User: The target is a tyrosine specific protein phosphatases domain-containing protein from an Acidobacteriota bacterium, possibly a single domain of it.
Target sequence: MLFDYDEIIPGRLCVGTFVRPEDVRHLEDIGTTCIVSLQTDDDLAAYGVSLGDVLRACRGAGIEHRRVSTPDFDRAALAVKLPLCVAEVEAAIAPKSARVYLHCTAGINRSPTTAAAFLIRSRGYTAQEAYVYVVSRRDCEPYLEILERYEKILKGIL
Starting binder, a 93-residue minibinder: MEEDLSPRLREVLRQMDEFLPRLEEMARHPERYTDLEEVAEMYAQARRLLRLFDENLSEEPSPDDPEVKRRYYRFQRYFIRLHRYYRQLRRQQ

In silico complex, binder last:
Amino acid sequence: MLFDYDEIIPGRLCVGTFVRPEDVRHLEDIGTTCIVSLQTDDDLAAYGVSLGDVLRACRGAGIEHRRVSTPDFDRAALAVKLPLCVAEVEAAIAPKSARVYLHCTAGINRSPTTAAAFLIRSRGYTAQEAYVYVVSRRDCEPYLEILERYEKILKGIL
Amino acid sequence: MEEDLSPRLREVLRQMDEFLPRLEEMARHPERYTDLEEVAEMYAQARRLLRLFDENLSEEPSPDDPEVKRRYYRFQRYFIRLHRYYRQLRRQQ
């Protein structure tokens, strides 16, 4: 079984692996209100995942689906898109009852980086604090250099 | 072609291909891989290879080579199984 995740913010934000149509039922059962996917079309194709079938399952479960495609092989592209990725998480988590499932393919790099960036932007963490916190919740490798640059941009230093 | 890749990326891909049969065996026969230290070392090595791949690919002029992508996604597929198995084994300790 490839489906795996951890809570980053208890009751509010999970980070994990990609979602198949059959995984949506479990996400419904744990109270997920929105999925934020960072997968590209290439990522979906590599694992034979039909986006249409995932979207159909989400509609049936009452789960909102948002996607910000971030290439798996391109740290520069992720750094450029990171404000948009964070904005989608902010929008998804804004309702008090919201529970967000944020993912990429492996749940190792792109989605943990986005979760850490959300903590910097919306919860007052430094880049190092956000990195340490996310790694303490999930065995993953956020891109610390991207987080440090993001923090400097938010502070007006860059 | 592989000869069009940087020497470092070629070496990472070679190491990924060399390691893959062990990951495939673990996926087929997890009962043979019950030593937490051994599985942790496999996981650390697989993570290192994925990190090196990502670092070296960003220096390539053409990251969209279908053969490179195919080899990467094949390795990643078994890495995801290893990550989940390592997590399960660690929690049982």
Every structure and outcome here is computed, not measured: effects on binding are inferred from modelled complexes and how favorable their interfaces look. First variant: would Y43N+R51Y+H83E be considered an affinity-maturing change?

Model: No, it is predicted to erode affinity, so the starting design stays the incumbent. In that design, Y43 and R51 sit on the binder's second helix, where Y43 packs against target D139 and R51 forms a salt bridge with target E141. H83, on the third helix, hydrogen-bonds to target D4 and to the backbone of D139, and packs on I108. The variant's modelled placement is too uncertain to read new contacts from. One plausible factor is charge: R51Y gives up a positive partner for E141, while H83E brings a negative side chain towards D4. The three mutations can't be separated here.

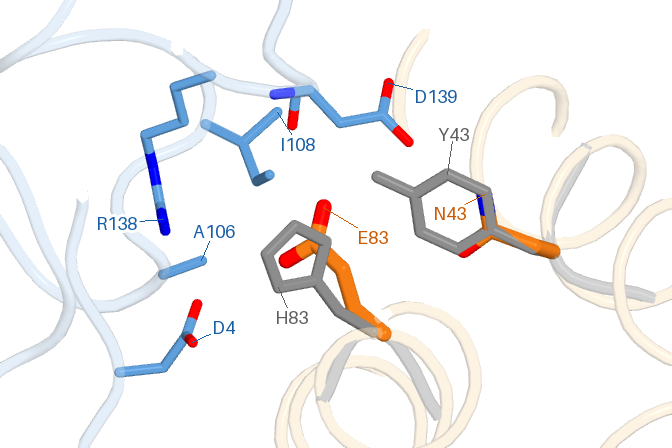
Y43N and H83E laid onto the earlier design's pose, with old side chains gray, new ones orange and target residues, including D4, I108 and D139, blue. Here and below, any dashes link polar atoms that lie close in one sampled model; the text goes by what most predictions agree on, which may be fewer bonds.

User: Next, does Y73M+I80Y+R87I sacrifice binding strength?

Model: Yes, predicted strength is sacrificed, and the incumbent stays. All three positions are on the third helix. Y73 hydrogen-bonds to target D43 and packs on D43, A46 and F73. I80 fills a mostly nonpolar spot formed by target F18, Y47, T105 and A106. R87 makes salt bridges with target D4 and D6. The model doesn't settle on a reliable pose for the variant, so its replacement contacts are unknown. Losing the positive charge of R87 opposite two acids probably costs something, but the trio doesn't show how much each mutation matters.

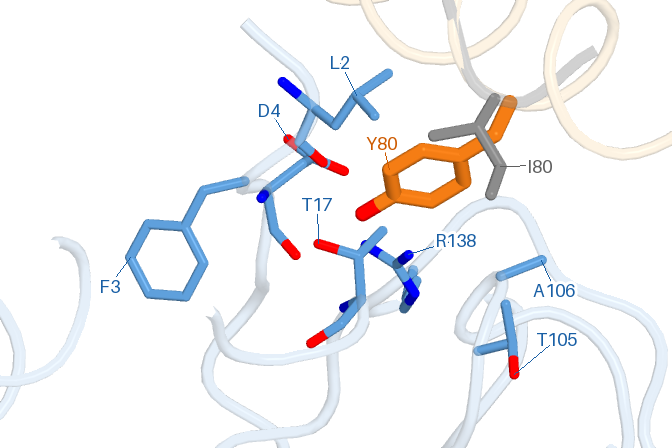
I80Y laid onto the earlier design's pose, near target residues L2, F18's neighbor T17, T105 and A106.

User: Does the single mutation F79W make the binder–target association less stable?

Model: No, predicted stability is about the same, and the incumbent is kept. F79 is on the third helix and packs on target I108. W79 packs on I108 too. Both side chains are large, aromatic and mainly nonpolar, which likely explains why swapping one for the other changes so little.

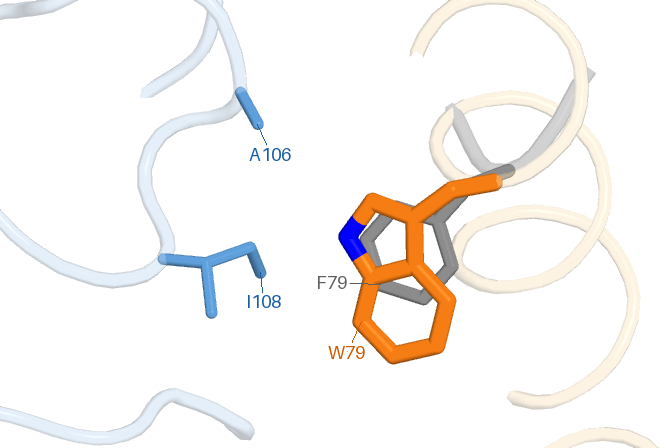
F79W beside target residues A106 and I108.

User: Is it true that R47N+E55Q+I80Q would leave binding to the target unaffected?

Model: No, binding is predicted to drop, so the incumbent stands. On the second helix, R47 pairs with target D139 and E141 and hydrogen-bonds to the backbone of C140, while E55 forms a salt bridge with target R75. On the third, I80 packs on F18, Y47, T105 and A106. The new side chains can't be placed with confidence. Still, the variant swaps two charged residues for neutral ones and puts a polar glutamine where a greasy isoleucine was, and some mix of those losses is the likely reason. The combination can't say which dominates.

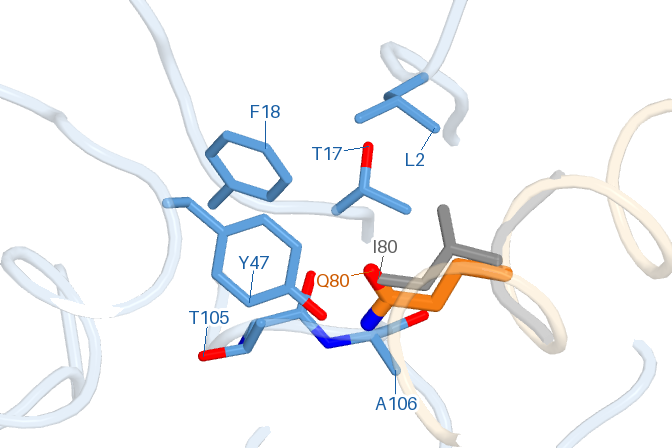
I80Q laid onto the earlier design's pose, facing target residues L2, F18, Y47, T105 and A106.

User: Assess whether the D54N+E55L+Y73F variant is likely to gain or lose affinity for the target.

Model: It is likely to lose affinity, by prediction, and the incumbent doesn't change. D54 and E55 are neighbors on the second helix, and both form salt bridges with target R75; D54 also hydrogen-bonds to target Y143. Y73, on the third helix, hydrogen-bonds to D43 and packs on D43, A46 and F73. No dependable pose emerges for the variant. Removing both negative charges that face R75 is a reasonable suspect, although Y73F also takes away a hydroxyl group, and the effects are not isolated.

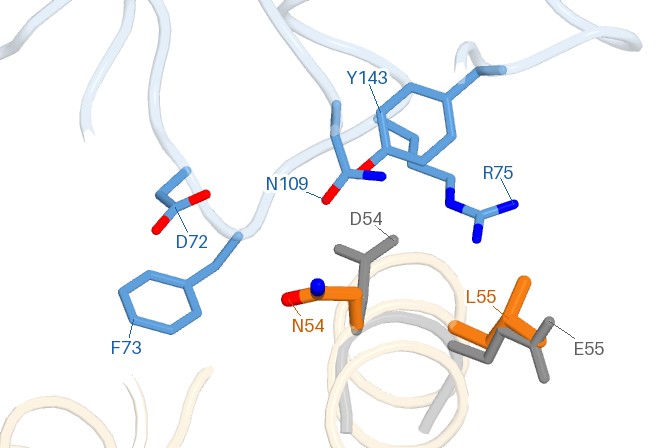
D54N and E55L laid onto the earlier design's pose, near target residues F73, R75 and Y143.

User: Is F53Y+Q76N+I80L likely to hurt the interaction with the target?

Model: Yes, it likely hurts it according to the predictions, and the incumbent remains. F53, on the second helix, packs on target F73. On the third helix, Q76 hydrogen-bonds to target Y47 and D72, and I80 packs on F18, Y47, T105 and A106. These are fairly conservative swaps: phenylalanine gains a hydroxyl, glutamine becomes shorter, and isoleucine becomes its isomer leucine. With the variant's pose unresolved and three mutations made at once, the contacts don't reveal which one matters.

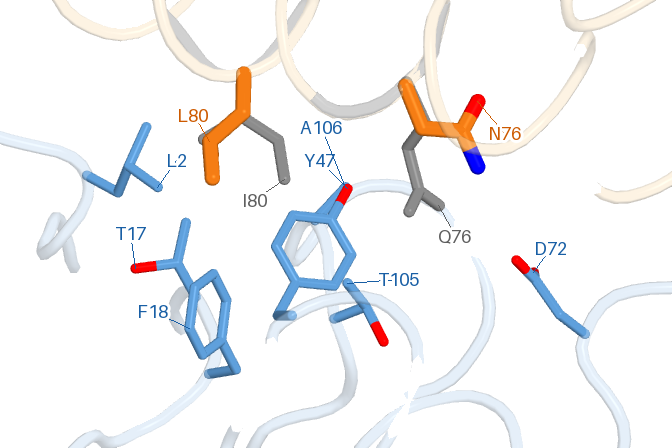
Q76N and I80L laid onto the earlier design's pose, near target residues F18, Y47, D72, T105 and A106.

User: Taking position 76 alone, would Q76R be considered an affinity-maturing change?

Model: No, it is predicted to erode affinity, and the incumbent is retained. Q76 hydrogen-bonds to target Y47 and D72 and packs on Y47 and T105. Arginine is longer and positively charged, which might have been expected to suit D72. The model gives no trustworthy position for R76, however, so the contacts leave this result unexplained.

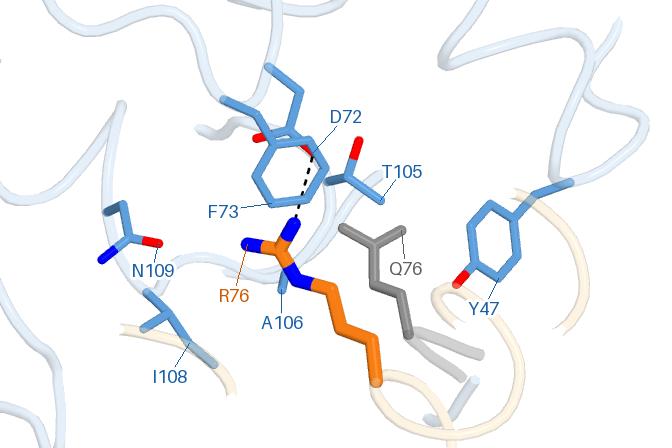
Q76R near target residues Y47, D72, T105 and A106.

User: And Q76E, at the same position: does it sacrifice binding strength?

Model: No, predicted strength improves, and the Q76E variant becomes the new incumbent. E76 keeps the hydrogen bond to target Y47 and now packs on A106. It loses the hydrogen bond to D72 and sits near that residue with the same negative charge, which should be unfavorable if anything. The listed contacts therefore don't account for the gain. What the two single mutations do show is that, at this position, the predictions favor glutamate over glutamine and glutamine over arginine.

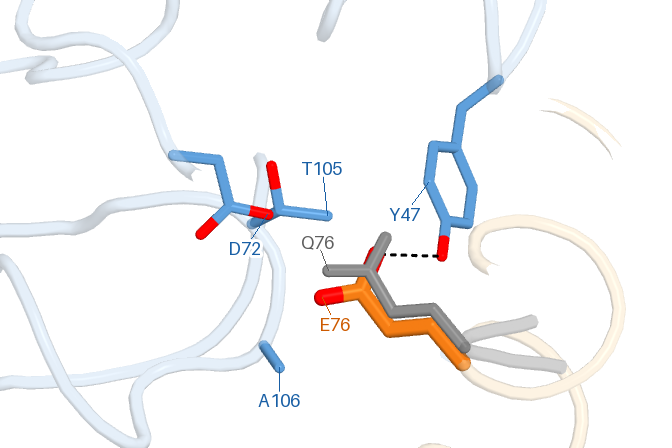
Q76E near target residues Y47, D72, T105 and A106.

User: Starting from that design, does R51Y+S58N+R90K make the binder–target association less stable?

Model: Yes, the association is predicted to become less stable, so the incumbent with E76 stays. On the second helix, R51 has a salt bridge with target E141, whereas Y51 makes only marginal contact with R75. S58, also on that helix, has no steady target contact; N58 gains hydrogen bonds to the backbone of D74 and R75. On the third helix, K90 preserves R90's salt bridge with D139. The lost charge pair at position 51 is the clearest debit, and N58's new contacts evidently don't make up the difference. No single mutation has been isolated, though.

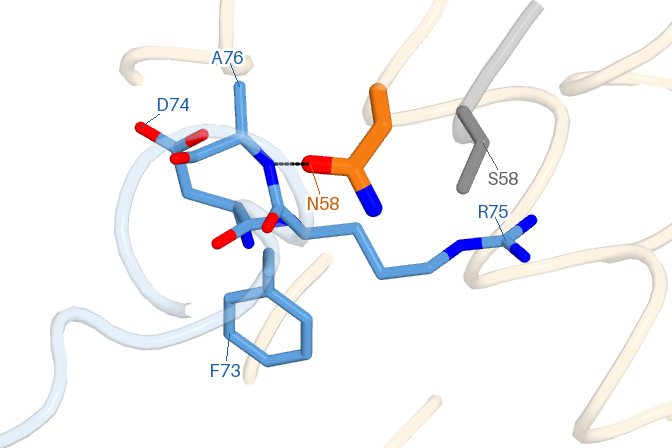
S58N near target residues F73, D74 and R75.

User: Is it true that H83R would leave binding to the target unaffected?

Model: No, binding is predicted to rise by a large margin, and H83R is carried forward into the new incumbent. H83 hydrogen-bonds to target D4 and to the backbone of D139. R83 instead forms a salt bridge with D4, packs against it, and hydrogen-bonds to the backbone of A106. It also lies near the positively charged target R138, a likely drawback. The gain probably reflects arginine's firm positive charge opposite D4. That fits the earlier losing trio containing H83E, which put a negative charge at this position.

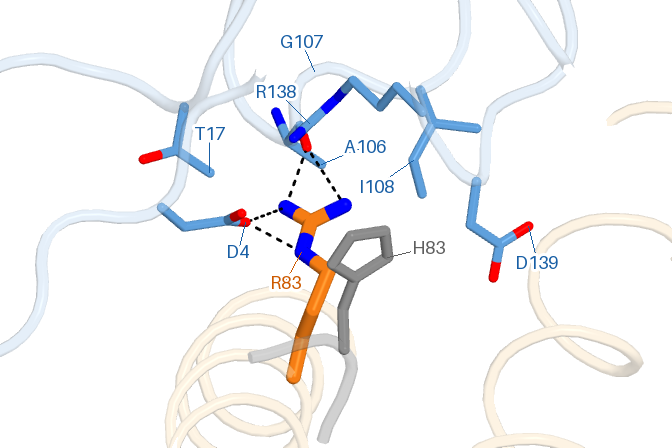
H83R near target residues D4, A106, R138 and D139.

User: Assess whether the P63R+I80F+R91L variant is likely to gain or lose affinity for the target.

Model: It is likely to gain affinity, by prediction, and all three mutations enter the new incumbent. Position 63 lies in a loop, where P63 packs on target F73 and R63 instead forms a salt bridge with D74. On the third helix, I80 packs on F18, Y47 and A106, while F80 also reaches L2 and T105. R91 packs on L2, but L91 has no steady target contact. Broader nonpolar contact from F80 and the new charge pair from R63 could each contribute; this variant alone can't divide the credit.

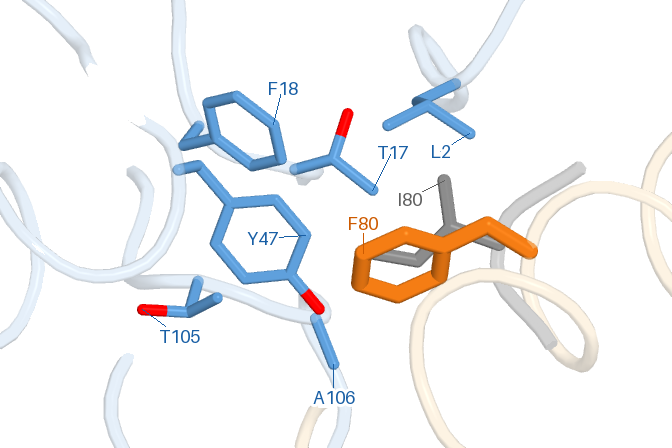
I80F near target residues L2, F18, Y47, T105 and A106.

User: Then take F80I, which restores isoleucine but keeps R63 and L91. Is it likely to hurt the interaction with the target?

Model: Yes, it likely hurts it, so the incumbent keeps F80. I80 still packs on target F18, Y47 and A106 but loses contact with L2 and T105. Phenylalanine's larger nonpolar surface probably fills this site better. This comparison isolates position 80 and supports F80 as a real contributor to the previous predicted gain. It says nothing separate about R63 or L91.

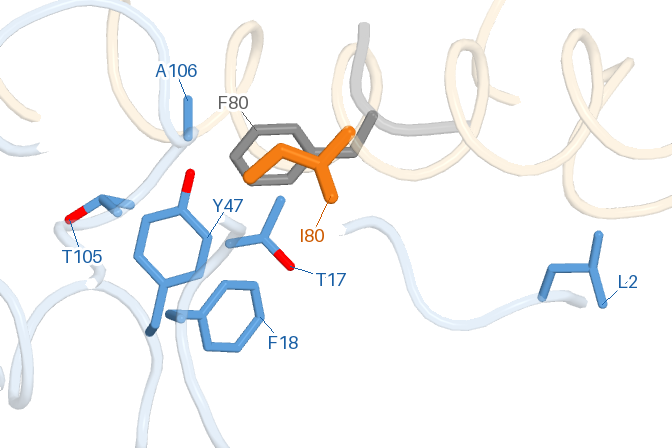
F80I near target residues L2, F18, Y47, T105 and A106.

User: Would Y72F be considered an affinity-maturing change?

Model: No, predicted affinity stays flat, and the incumbent is unchanged. Y72 is on the third helix and packs on target F73, as does F72. The mutation removes only the hydroxyl, which has no listed partner in the incumbent, so the aromatic ring is probably the part that matters here.

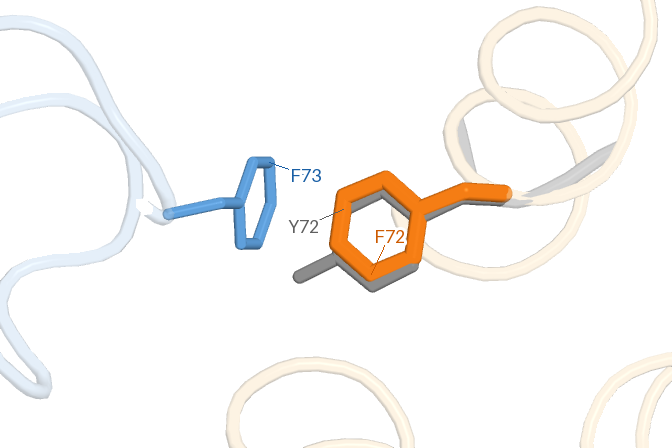
Y72F beside target residue F73.

User: Does Y43D sacrifice binding strength?

Model: Yes, a large share of predicted strength is sacrificed, and the incumbent retains Y43. That tyrosine, on the second helix, hydrogen-bonds to target D139 and packs on it. D43 does neither and places a second negative charge close to D139. Repulsion is the likely problem. Nearby, binder R47 also loses its salt bridge with D139, and D54 loses its own with R75.

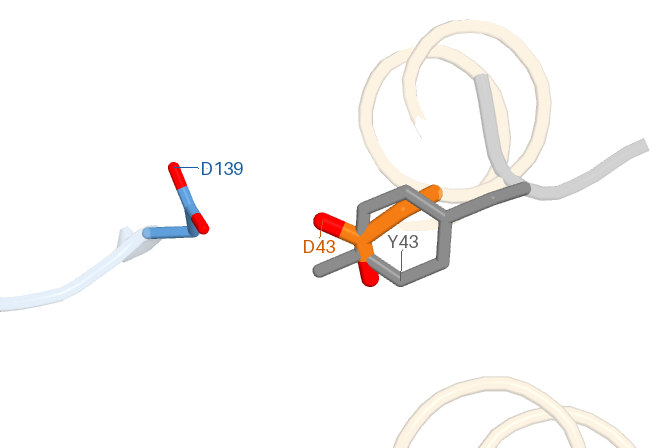
Y43D beside target residue D139.

User: Does R81Q make the binder–target association less stable?

Model: No, predicted stability is about the same, and the incumbent stays. R81, on the third helix, has only a glancing contact with target L2. Q81 packs on L2 somewhat more, yet the outcome doesn't shift. The arginine's charge has no listed partner on the target, so losing it probably costs little.

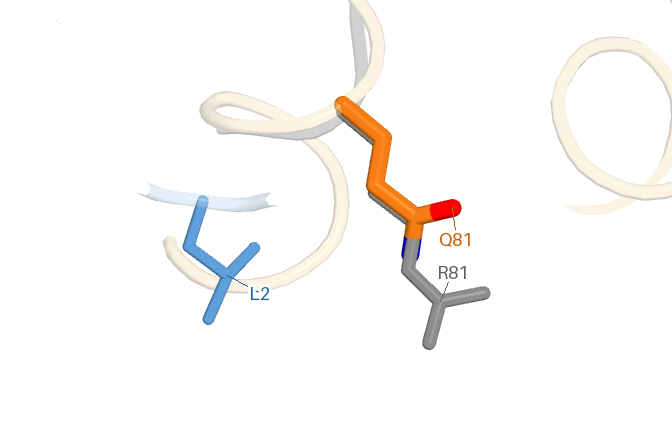
R81Q beside target residue L2.

User: Is it true that R77I would leave binding to the target unaffected?

Model: No, binding is predicted to drop sharply, so the incumbent keeps R77. This third-helix arginine hydrogen-bonds to the backbone of target A46 and packs on Y47. I77 can't form that side-chain hydrogen bond, a likely part of the loss. It packs on L2 and A106 instead, but the binder's whole pose has shifted, so this is more than a local exchange of contacts.

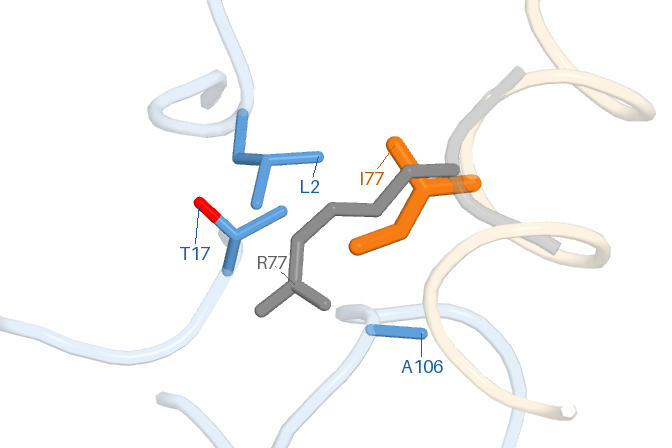
R77I, with the old binder laid onto the new pose, near target residues L2, T17 and A106.

User: Back at position 81, assess whether the R81E variant is likely to gain or lose affinity for the target.

Model: Likely neither; predicted affinity holds, and the incumbent is kept. R81 only grazes target L2, and E81 only grazes M1. Even reversing the charge makes little difference, probably because position 81 contributes so little contact. Binder F80 and R84 trade contacts with M1 and L2, with no net effect on the outcome.

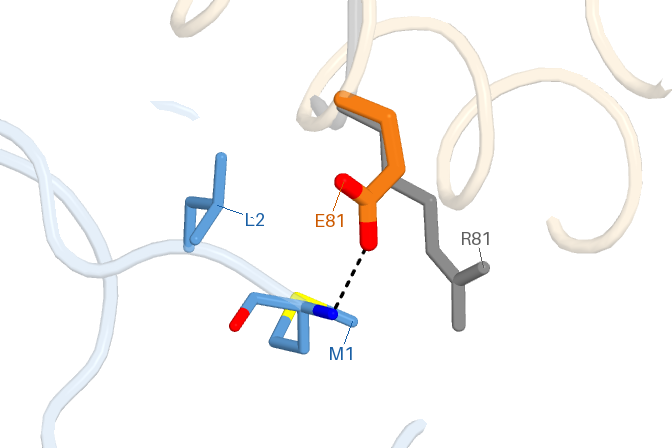
R81E near target residues M1 and L2.

User: Finally, is Y73Q likely to hurt the interaction with the target?

Model: No, the interaction probably stays the same, and the incumbent is again retained. Y73, on the third helix, packs on target A46 and Y47, while Q73 makes only faint contact with them. Losing that packing without a predicted penalty suggests that Y73 carries little of the binding in this design.

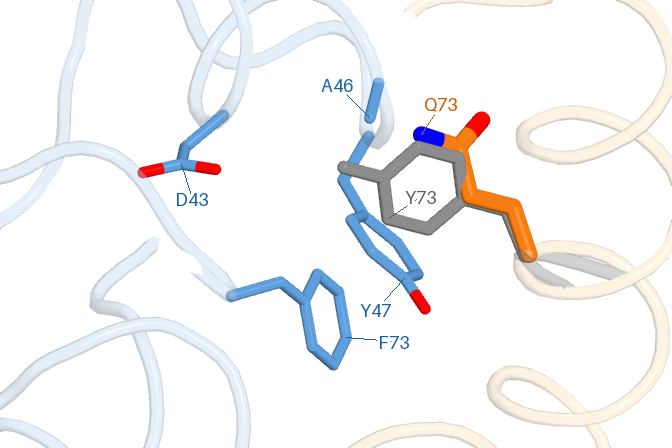
Y73Q near target residues D43, A46, Y47 and F73.

User: Which design is best overall, and what does this target want from a binder?

Model: The best is the last incumbent, which carries P63R, Q76E, I80F, H83R and R91L. It is predicted to bind far better than the starting design, though whether it binds in reality is unknown.
Final binder sequence: MEEDLSPRLREVLRQMDEFLPRLEEMARHPERYTDLEEVAEMYAQARRLLRLFDENLSEEPSRDDPEVKRRYYRFERYFFRLRRYYRQLRLQQ

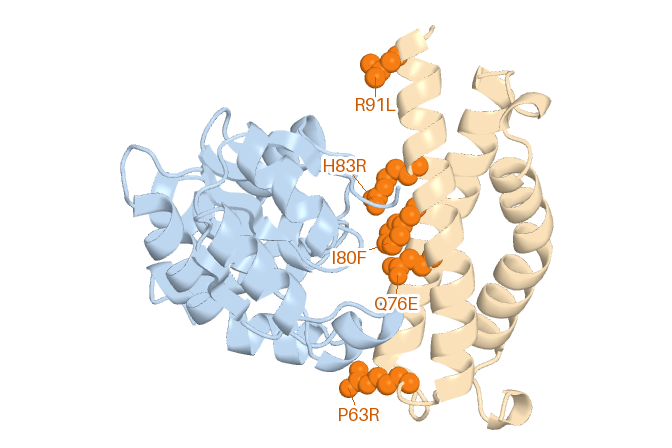
The whole final complex, with the target pale blue, the binder pale orange and the side chains that differ from the start shown as orange spheres.

User: So what should a designer take from these predictions?

Model: The predictions favor matching two features of the target: acidic patches and a nonpolar pocket. Near target D4 and D6, the binder wants positive charge. R83 has the strongest support, from a single mutation; R87 also pairs with both acids, but was tested only within a losing trio. Near D139 and E141, R47 and R51 play a similar role, again with evidence only from combinations. Y43 should stay a tyrosine there, and an acid at that position is best avoided.

At position 80, a large nonpolar aromatic is favored: phenylalanine beats isoleucine in a direct comparison, while tyrosine, glutamine and leucine appear only in losing combinations. R77 should keep its hydrogen-bonding side chain, since isoleucine there shifts the whole pose. Position 76 prefers glutamate, for reasons the contacts don't make clear.

Against target R75, an acid such as D54 makes sense, though its removal was never tested alone. Aromatics suit target F73, where F53 and Y72 pack, and target I108, where F79 does. R63 gains a salt bridge with D74, but its share of the benefit is unproven. Positions 72, 73, 79 and 81 tolerate the single changes tried, so they offer room to adjust other properties.